Biochemist: The target is the phage tail terminator-like protein from Snodgrassella: MLFNHISNALEQRLAALPNAPPVYYDNQVPEIPPKGAFFIAKNLPKPTIIDTLDATEIYSGIFSINVYTPAGTGRAMAENYADALHGFFFNKRFNGLLTSTVSCSQGMTTATHYMVNVSIRYQTITE

The starting nanobody, numbered sequentially, is: QVQLQESGGGLVQAGGSLRLSCAASGQTSSLDIMGWFRQAPGKEREFVALIILIFGLAYYADSVQGRFTISRDNAETTVYLQMNSLKPEDTAVYYCAAGSGFFFGKPENYDYWGQGTQVTVSS

Predicted complex (target, then binder):
């Protein structure tokens, strides 16, 4: 199944990130945020399909990773995770996907956590 | 599709309080964030507050920090903005916004918008 494959490929690659904190996906997020660092990851597909007479289809979207770090640790820990995610996904090819660009949002401080969003643009590739 | 319905606006004296509500309906399970923006006449729409729906974690503009509180009702996708110690400069149309994925206090990060509710603070 194409869309299940896309999500699985993105998640499998993220799971292989060295020294990653715990990673949660949409349906497995705990009710109370963990006190340490963690990621929440979500695949946000775009309705981009290039259908041609040769039956080539290209799907694209954003793999969105919210990086949470404890309040008081400052931005350095979140920036280090964002740098690691950038190096791990920027311009990479794996499992029929190209992950092209990686961007990081401004940081956001809440009562318990500092947070940045890391957005990874992907598309399917043929061959 | 998600629909947003604001309520709770009105006229209040400086120093007073109002509570805004935003009820979301439709495909709300896809939402990651909800928030409030405001627009005074002749000004750009500005960020007020957001809440990360999964944990109820809140973030505020500096101008409202300590005076406003954003919260949510987990049983229904409804977000509240409690506005205390209101000032005449808080006078604006307040818009509820919701989105999935990218977040920060920028309007372009929100996919859905309410029609707005007027808040007027008299001196």
């Amino acid at each position: 199944m194409l869309f299940n494959h896309i999500s699985n490929a993105l998640e499998q690659r993220l799971a292989a990130l060295p020294n990653a904190p715990p990673v949660y996906y949409d349906n497995q997020v705990p009710e109370i945020p963990p006190k340490g660092a963690f990621f929440i990851a979500k695949n946000l597909p775009k309705p981009t399909i290039i259908d041609t007479l040769d039956a080539t289809e290209i799907y694209s979207g954003i793999f969105s990773i919210n990086v949470y770090t404890p309040a008081g640790t400052g931005r350095a820990m979140a920036e280090n995770y964002a740098d690691a995610l950038h190096g791990f996904f920027f311009n990479k090819r794996f499992n029929g996907l190209l992950t092209s660009t990686v961007s990081c949002s401004q940081g956001m401080t809440t009562a318990t956590h500092y947070m940045v969003n890391v957005s990874i643009r992907y598309q399917t590739i043929t061959e | 599709q998600v629909q947003l319905q604001e309520s709770g606006g009105g006229l209040v004296q400086a120093g007073g309080s109002l509570r805004l509500s935003c009820a979301a309906s439709g495909q709300t399970s896809s939402l990651d964030i909800m928030g409030w923006f405001r627009q005074a006449p002749g000004k750009e729409r500005e960020f007020v507050a957001l809440i990360i729906l999964i944990f109820g974690l809140a973030y505020y503009a500096d101008s409202v920090q300590g005076r406003f509180t954003i919260s949510r009702d987990n049983a229904e996708t409804t977000v509240y903005l409690q506005m205390n110690s209101l000032k005449p400069e808080d006078t604006a149309v307040y818009y509820c916004a919701a989105g999935s994925g990218f977040f920060f206090g920028k309007p372009e990060n929100y996919d859905y918008w309410g029609q707005g509710t007027q808040v007027t603070v008299s001196s």

Structural biologist: Every structure and binding outcome here is computed, not measured.

Biochemist: What happens to binding with Y to S at position 59 and G to A at 101?

Structural biologist: It likely goes up. In CDR2, serine keeps tyrosine's contact with target M108 and adds a hydrogen bond to the target's T109 backbone. In CDR3, A101 makes no steady contact. The new bond may help, though neither mutation is isolated. This variant becomes the template, the best design so far and the base for further mutations.

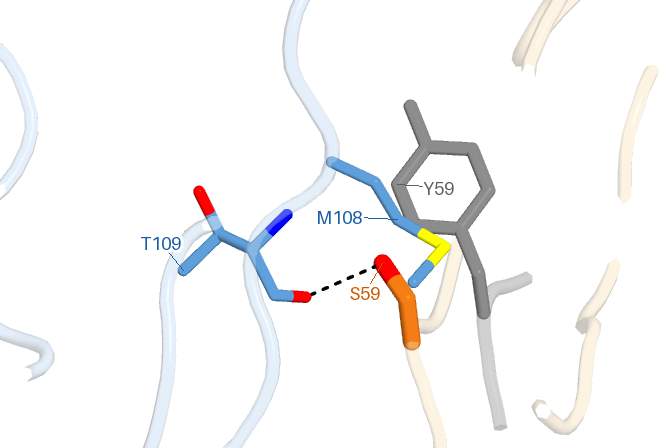
Y to S at 59 near target M108 and T109, with the old side chain gray, the new orange and target residues blue. Throughout, dashed lines are the polar contacts of just the one model drawn; some don't hold up in repeat predictions, and the text doesn't count them.

Biochemist: Assume D to Y at 32, F to I at 55, F to W at 102 and F to T at 104. Is binding predicted to drop?

Structural biologist: Yes, so the template stays. CDR1's D32 gives up its salt bridge with target K42 for simple packing. Isoleucine at 55 loses target I32, W102 moves to other partners, and T104 only grazes target Q106. Any of these could contribute.

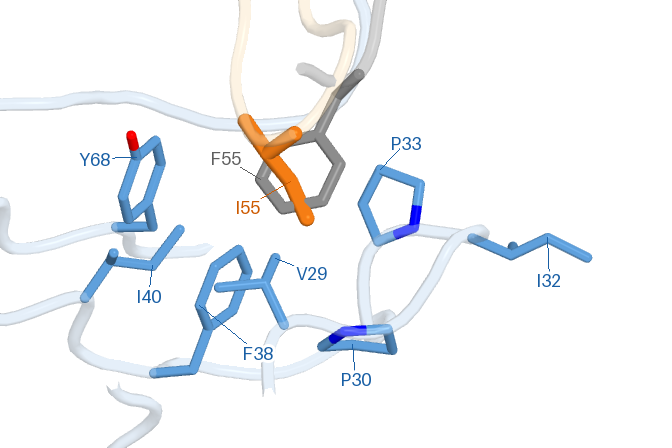
F to I at 55, with target V29, I32, P33, F38, I40 and Y68.

Biochemist: How would you describe the impact of F to P at 55 and L to P at 57?

Structural biologist: Strongly negative, most likely, with no reliable pose. In the template, F55 lies against a hydrophobic target patch of V29, I32, P33, F38, I40 and Y68, while L57 touches target T110. Prolines remove that bulk and may distort CDR2.

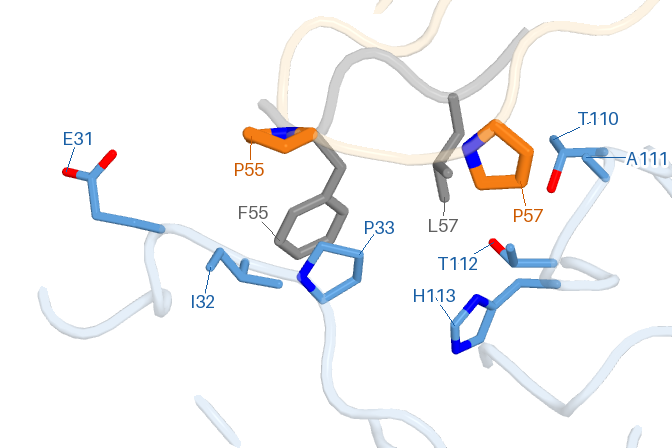
Prolines at 55 and 57, laid onto the earlier pose, near target I32, P33 and T110.

Biochemist: Do F to M at 55 and A to P at 58 improve complementarity?

Structural biologist: No, predicted binding worsens sharply, and the pose is uncertain. Methionine lacks the flat ring that covers the patch, and proline constrains a position that just brushes the target's 109–111 loop. Either could be responsible.

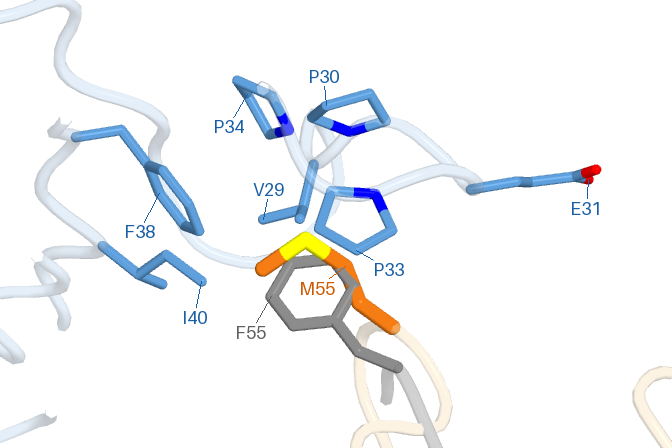
F to M at 55, with target V29, P33, F38 and I40.

Biochemist: Is F to W at 55 likely to hurt the interaction?

Structural biologist: No, it should help. Tryptophan keeps all of phenylalanine's partners and adds a hydrogen bond to the target's P30 backbone. Binder F47 also gains target M108. A larger ring with a hydrogen-bond donor seems to suit a greasy patch edged by exposed backbone. W55 joins the template.

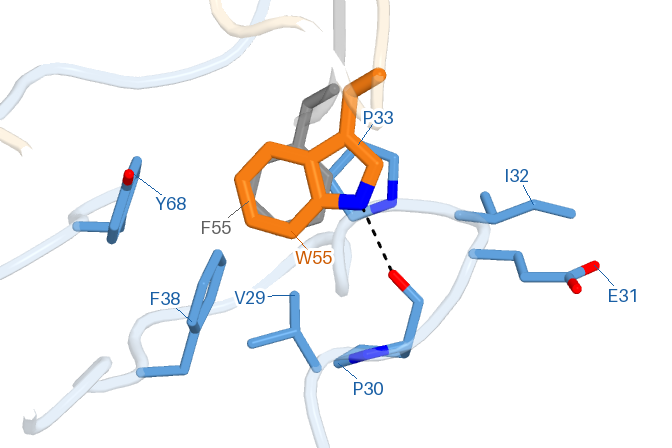
F to W at 55, with target P30, I32, P33, F38 and Y68.

Biochemist: Characterise the outcome of S to H at 59 with F to R at 102.

Structural biologist: Badly impaired binding is predicted. The template's S59 bonds to target T109, and its F102 packs against target N66 and bonds to it through the backbone. Without a trustworthy pose, I can't say what replaces those contacts.

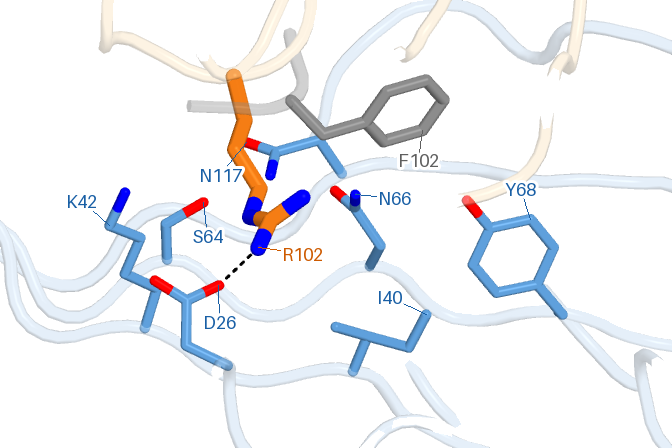
F to R at 102, with target K42, S64, N66 and N117.

Biochemist: What happens with S to H at 59 alone?

Structural biologist: Binding likely falls steeply, again without a dependable pose. Histidine therefore suffices for a large loss in this template, and the previous result says little about arginine. Size alone is a poor explanation, since the starting tyrosine fits there.

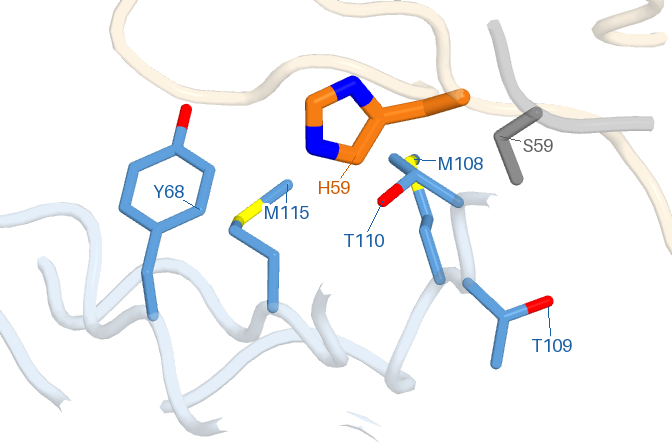
S to H at 59, with target M108, T109 and T110.

Biochemist: Assume S to H at 59 with A to G at 101. Is binding predicted to drop?

Structural biologist: Yes, heavily, and the placement is unreliable. A101 only skims target K42 and L44, and removing its methyl group does not compensate for histidine.

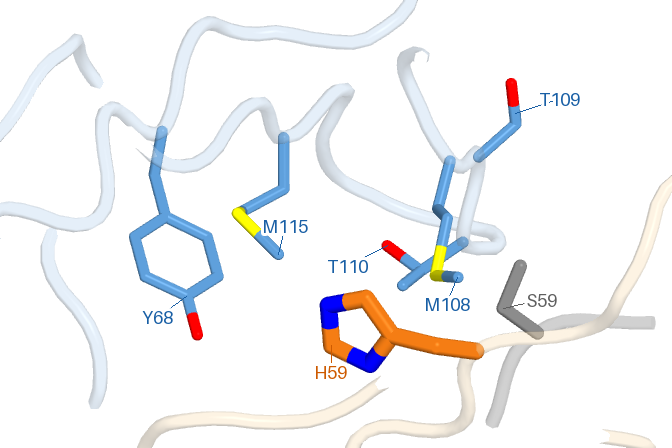
S to H at 59, with target Y68, M108, T109 and M115.

Biochemist: How would you describe the impact of S to K at 59?

Structural biologist: Very negative, most likely. A long, charged side chain may struggle to reproduce serine's bond to target T109 beside hydrophobic M108, but there is no credible pose to check.

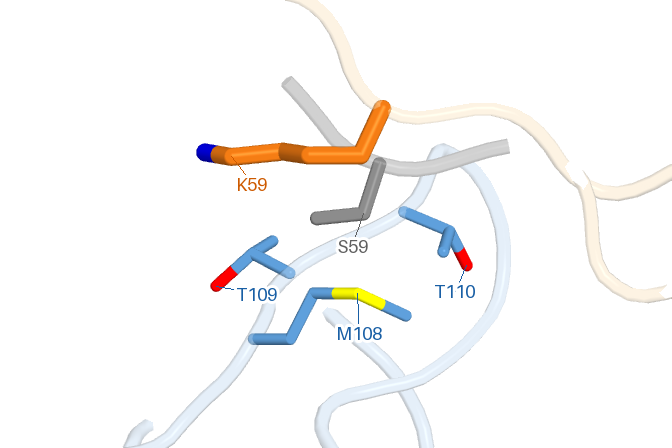
S to K at 59, with target M108, T109 and T110.

Biochemist: Does G to A at 105 improve complementarity?

Structural biologist: Not appreciably; predicted binding is about unchanged. The new CDR3 methyl rests on target M108, which glycine hardly reaches, but binder S59 loses that same contact. The two may cancel, and the template keeps glycine.

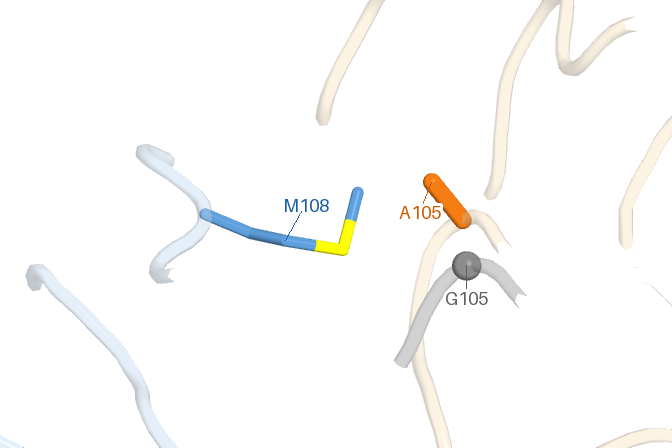
G to A at 105, beside target M108.

Biochemist: Are S to D at 100, F to L at 102, and F to Y at both 103 and 104 likely to hurt?

Structural biologist: Yes, probably. D100 keeps the backbone bond to target K42 without adding a salt bridge. L102 trades target N66 for I40, and Y103 loses target N117. Y104 bonds to target Y68 but leaves V116 and N117. Together they may loosen CDR3's hold on the target's strands.

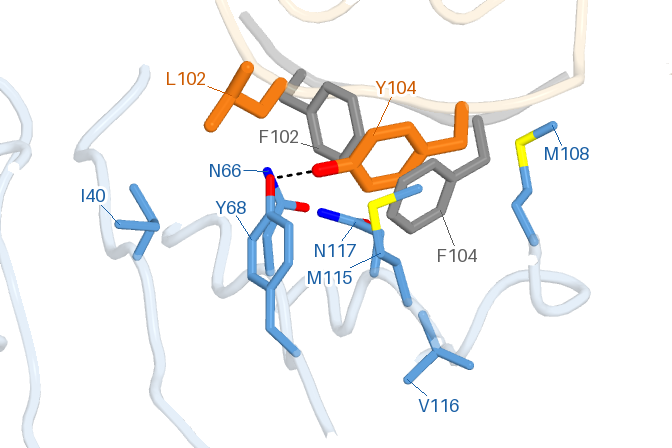
F to Y at 104 and F to L at 102, with target I40, N66, Y68 and M115.

Biochemist: Characterise the outcome of W to F at 55 with S to Y at 59.

Structural biologist: Impaired binding is expected. Restoring these starting residues removes the hydrogen bonds to the target's P30 and T109 backbones, and the pose shifts. That supports a role for those bonds.

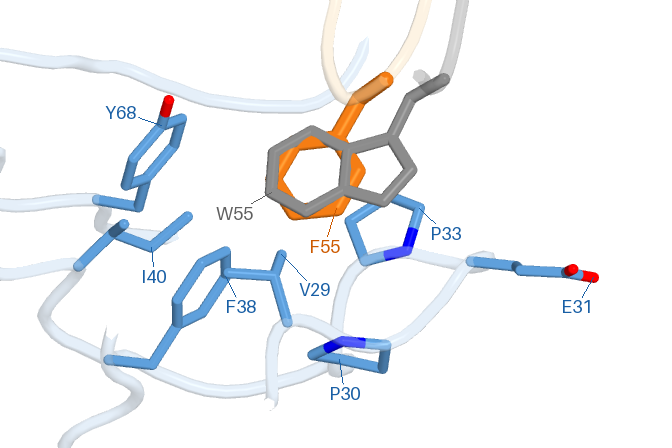
W to F at 55, with target V29, P30, P33, F38 and Y68.

Biochemist: What happens with D to Y at 32 and F to Y at 104?

Structural biologist: Binding likely goes down. Y32 bonds to target Y68 but sacrifices the K42 salt bridge. Y104 keeps target M108 and loses M115, V116 and N117. Both variants with Y32 fare worse, though neither isolates it.

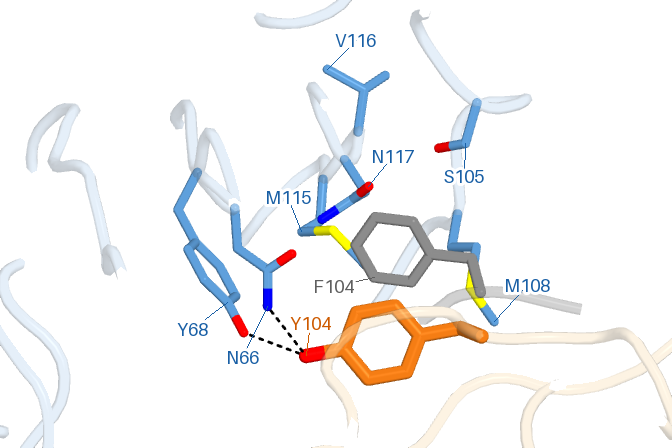
F to Y at 104, with target M108, M115, V116 and N117.

Biochemist: Assume F to R at 102 and G to A at 105. Is binding predicted to drop?

Structural biologist: No, it's predicted to rise. Position 102 leaves target N66 to lie along L44, I62 and N117 and hydrogen-bond to S119. Arginine's long aliphatic stem and polar tip plausibly suit that mixed surface. A105 scarcely meets target M108 and changes little alone, which points to arginine or the pairing. Both enter the template.

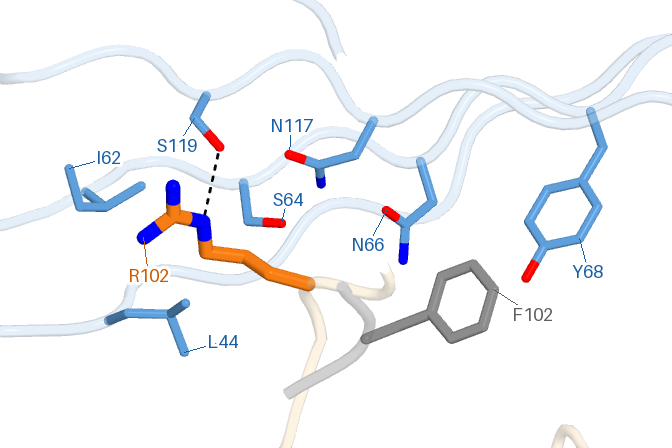
F to R at 102, with target L44, I62, N117 and S119.

Biochemist: How would you describe S to H at 59, A to G at 101, F to I at 103 and F to N at 104?

Structural biologist: Positive, most likely, and all four carry forward. G101 gives up packing on target K42 and L44 but has backbone bonds to both S64 and N66, where alanine bonds only to N66. I103 retains target N66 and M115 and adds a backbone bond to N66. N104 keeps target S105 but loses N117. Smaller side chains may let CDR3 settle closer to the strands.

H59 now preserves serine's contacts with target M108 and T109. Its effect apparently depends on the rest of the binder, and the contacts don't explain why.

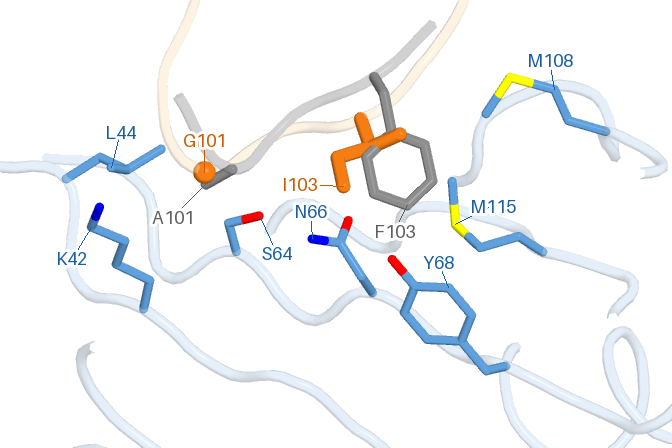
F to I at 103 and A to G at 101, with target S64, N66 and M115.

Biochemist: Does S to P at 100 improve complementarity?

Structural biologist: No, predicted binding stays about level. Proline exchanges a hydrogen bond to target K42 for packing on L44, while binder R102 loses target N117. Serine stays.

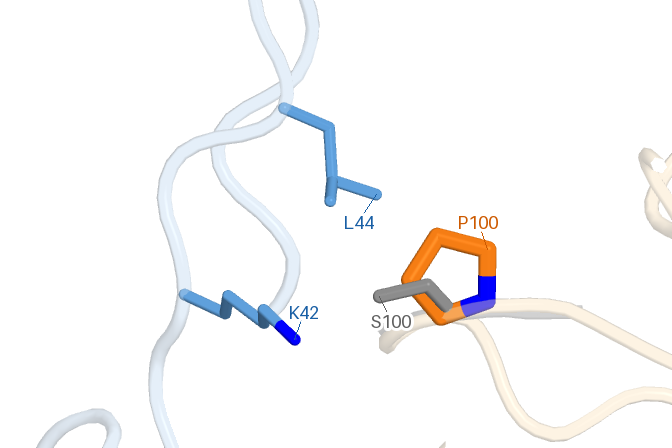
S to P at 100, with target K42 and L44.

Biochemist: Which design is best overall, and what does this target want?

Structural biologist: The template with W55, H59, R102, I103, N104 and A105, and glycine restored at 101. It has a confidently modelled interface and is predicted to bind far better than the start: QVQLQESGGGLVQAGGSLRLSCAASGQTSSLDIMGWFRQAPGKEREFVALIILIWGLAHYADSVQGRFTISRDNAETTVYLQMNSLKPEDTAVYYCAAGSGRINAKPENYDYWGQGTQVTVSS

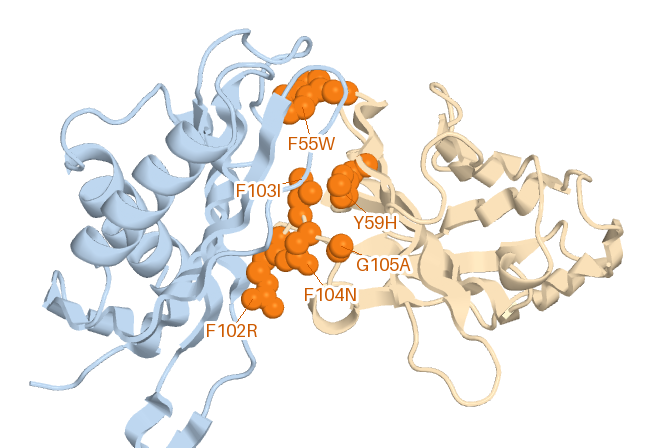
The final complex, with the target pale blue, the binder pale orange and side chains that differ from the start as orange spheres.

Structural biologist: The predictions favor a large aromatic at binder position 55, preferably tryptophan, covering the target's I32, P33, F38, I40 and Y68 and bonding to the neighboring backbone. They favor aspartate at 32 opposite target K42, and a residue at 59 that touches target M108 while bonding to T109. Serine does that, as does histidine in the final setting.

In CDR3, they favor G101 and I103 making backbone bonds to target S64 and N66, with arginine at 102 reaching across target L44 and I62. Positions 100 and 105 tolerate the small changes tried. They disfavor lysine at 59, histidine there with the earlier CDR3, and combinations that put proline in CDR2, a nonaromatic residue at 55, or tyrosine at 32 or 104.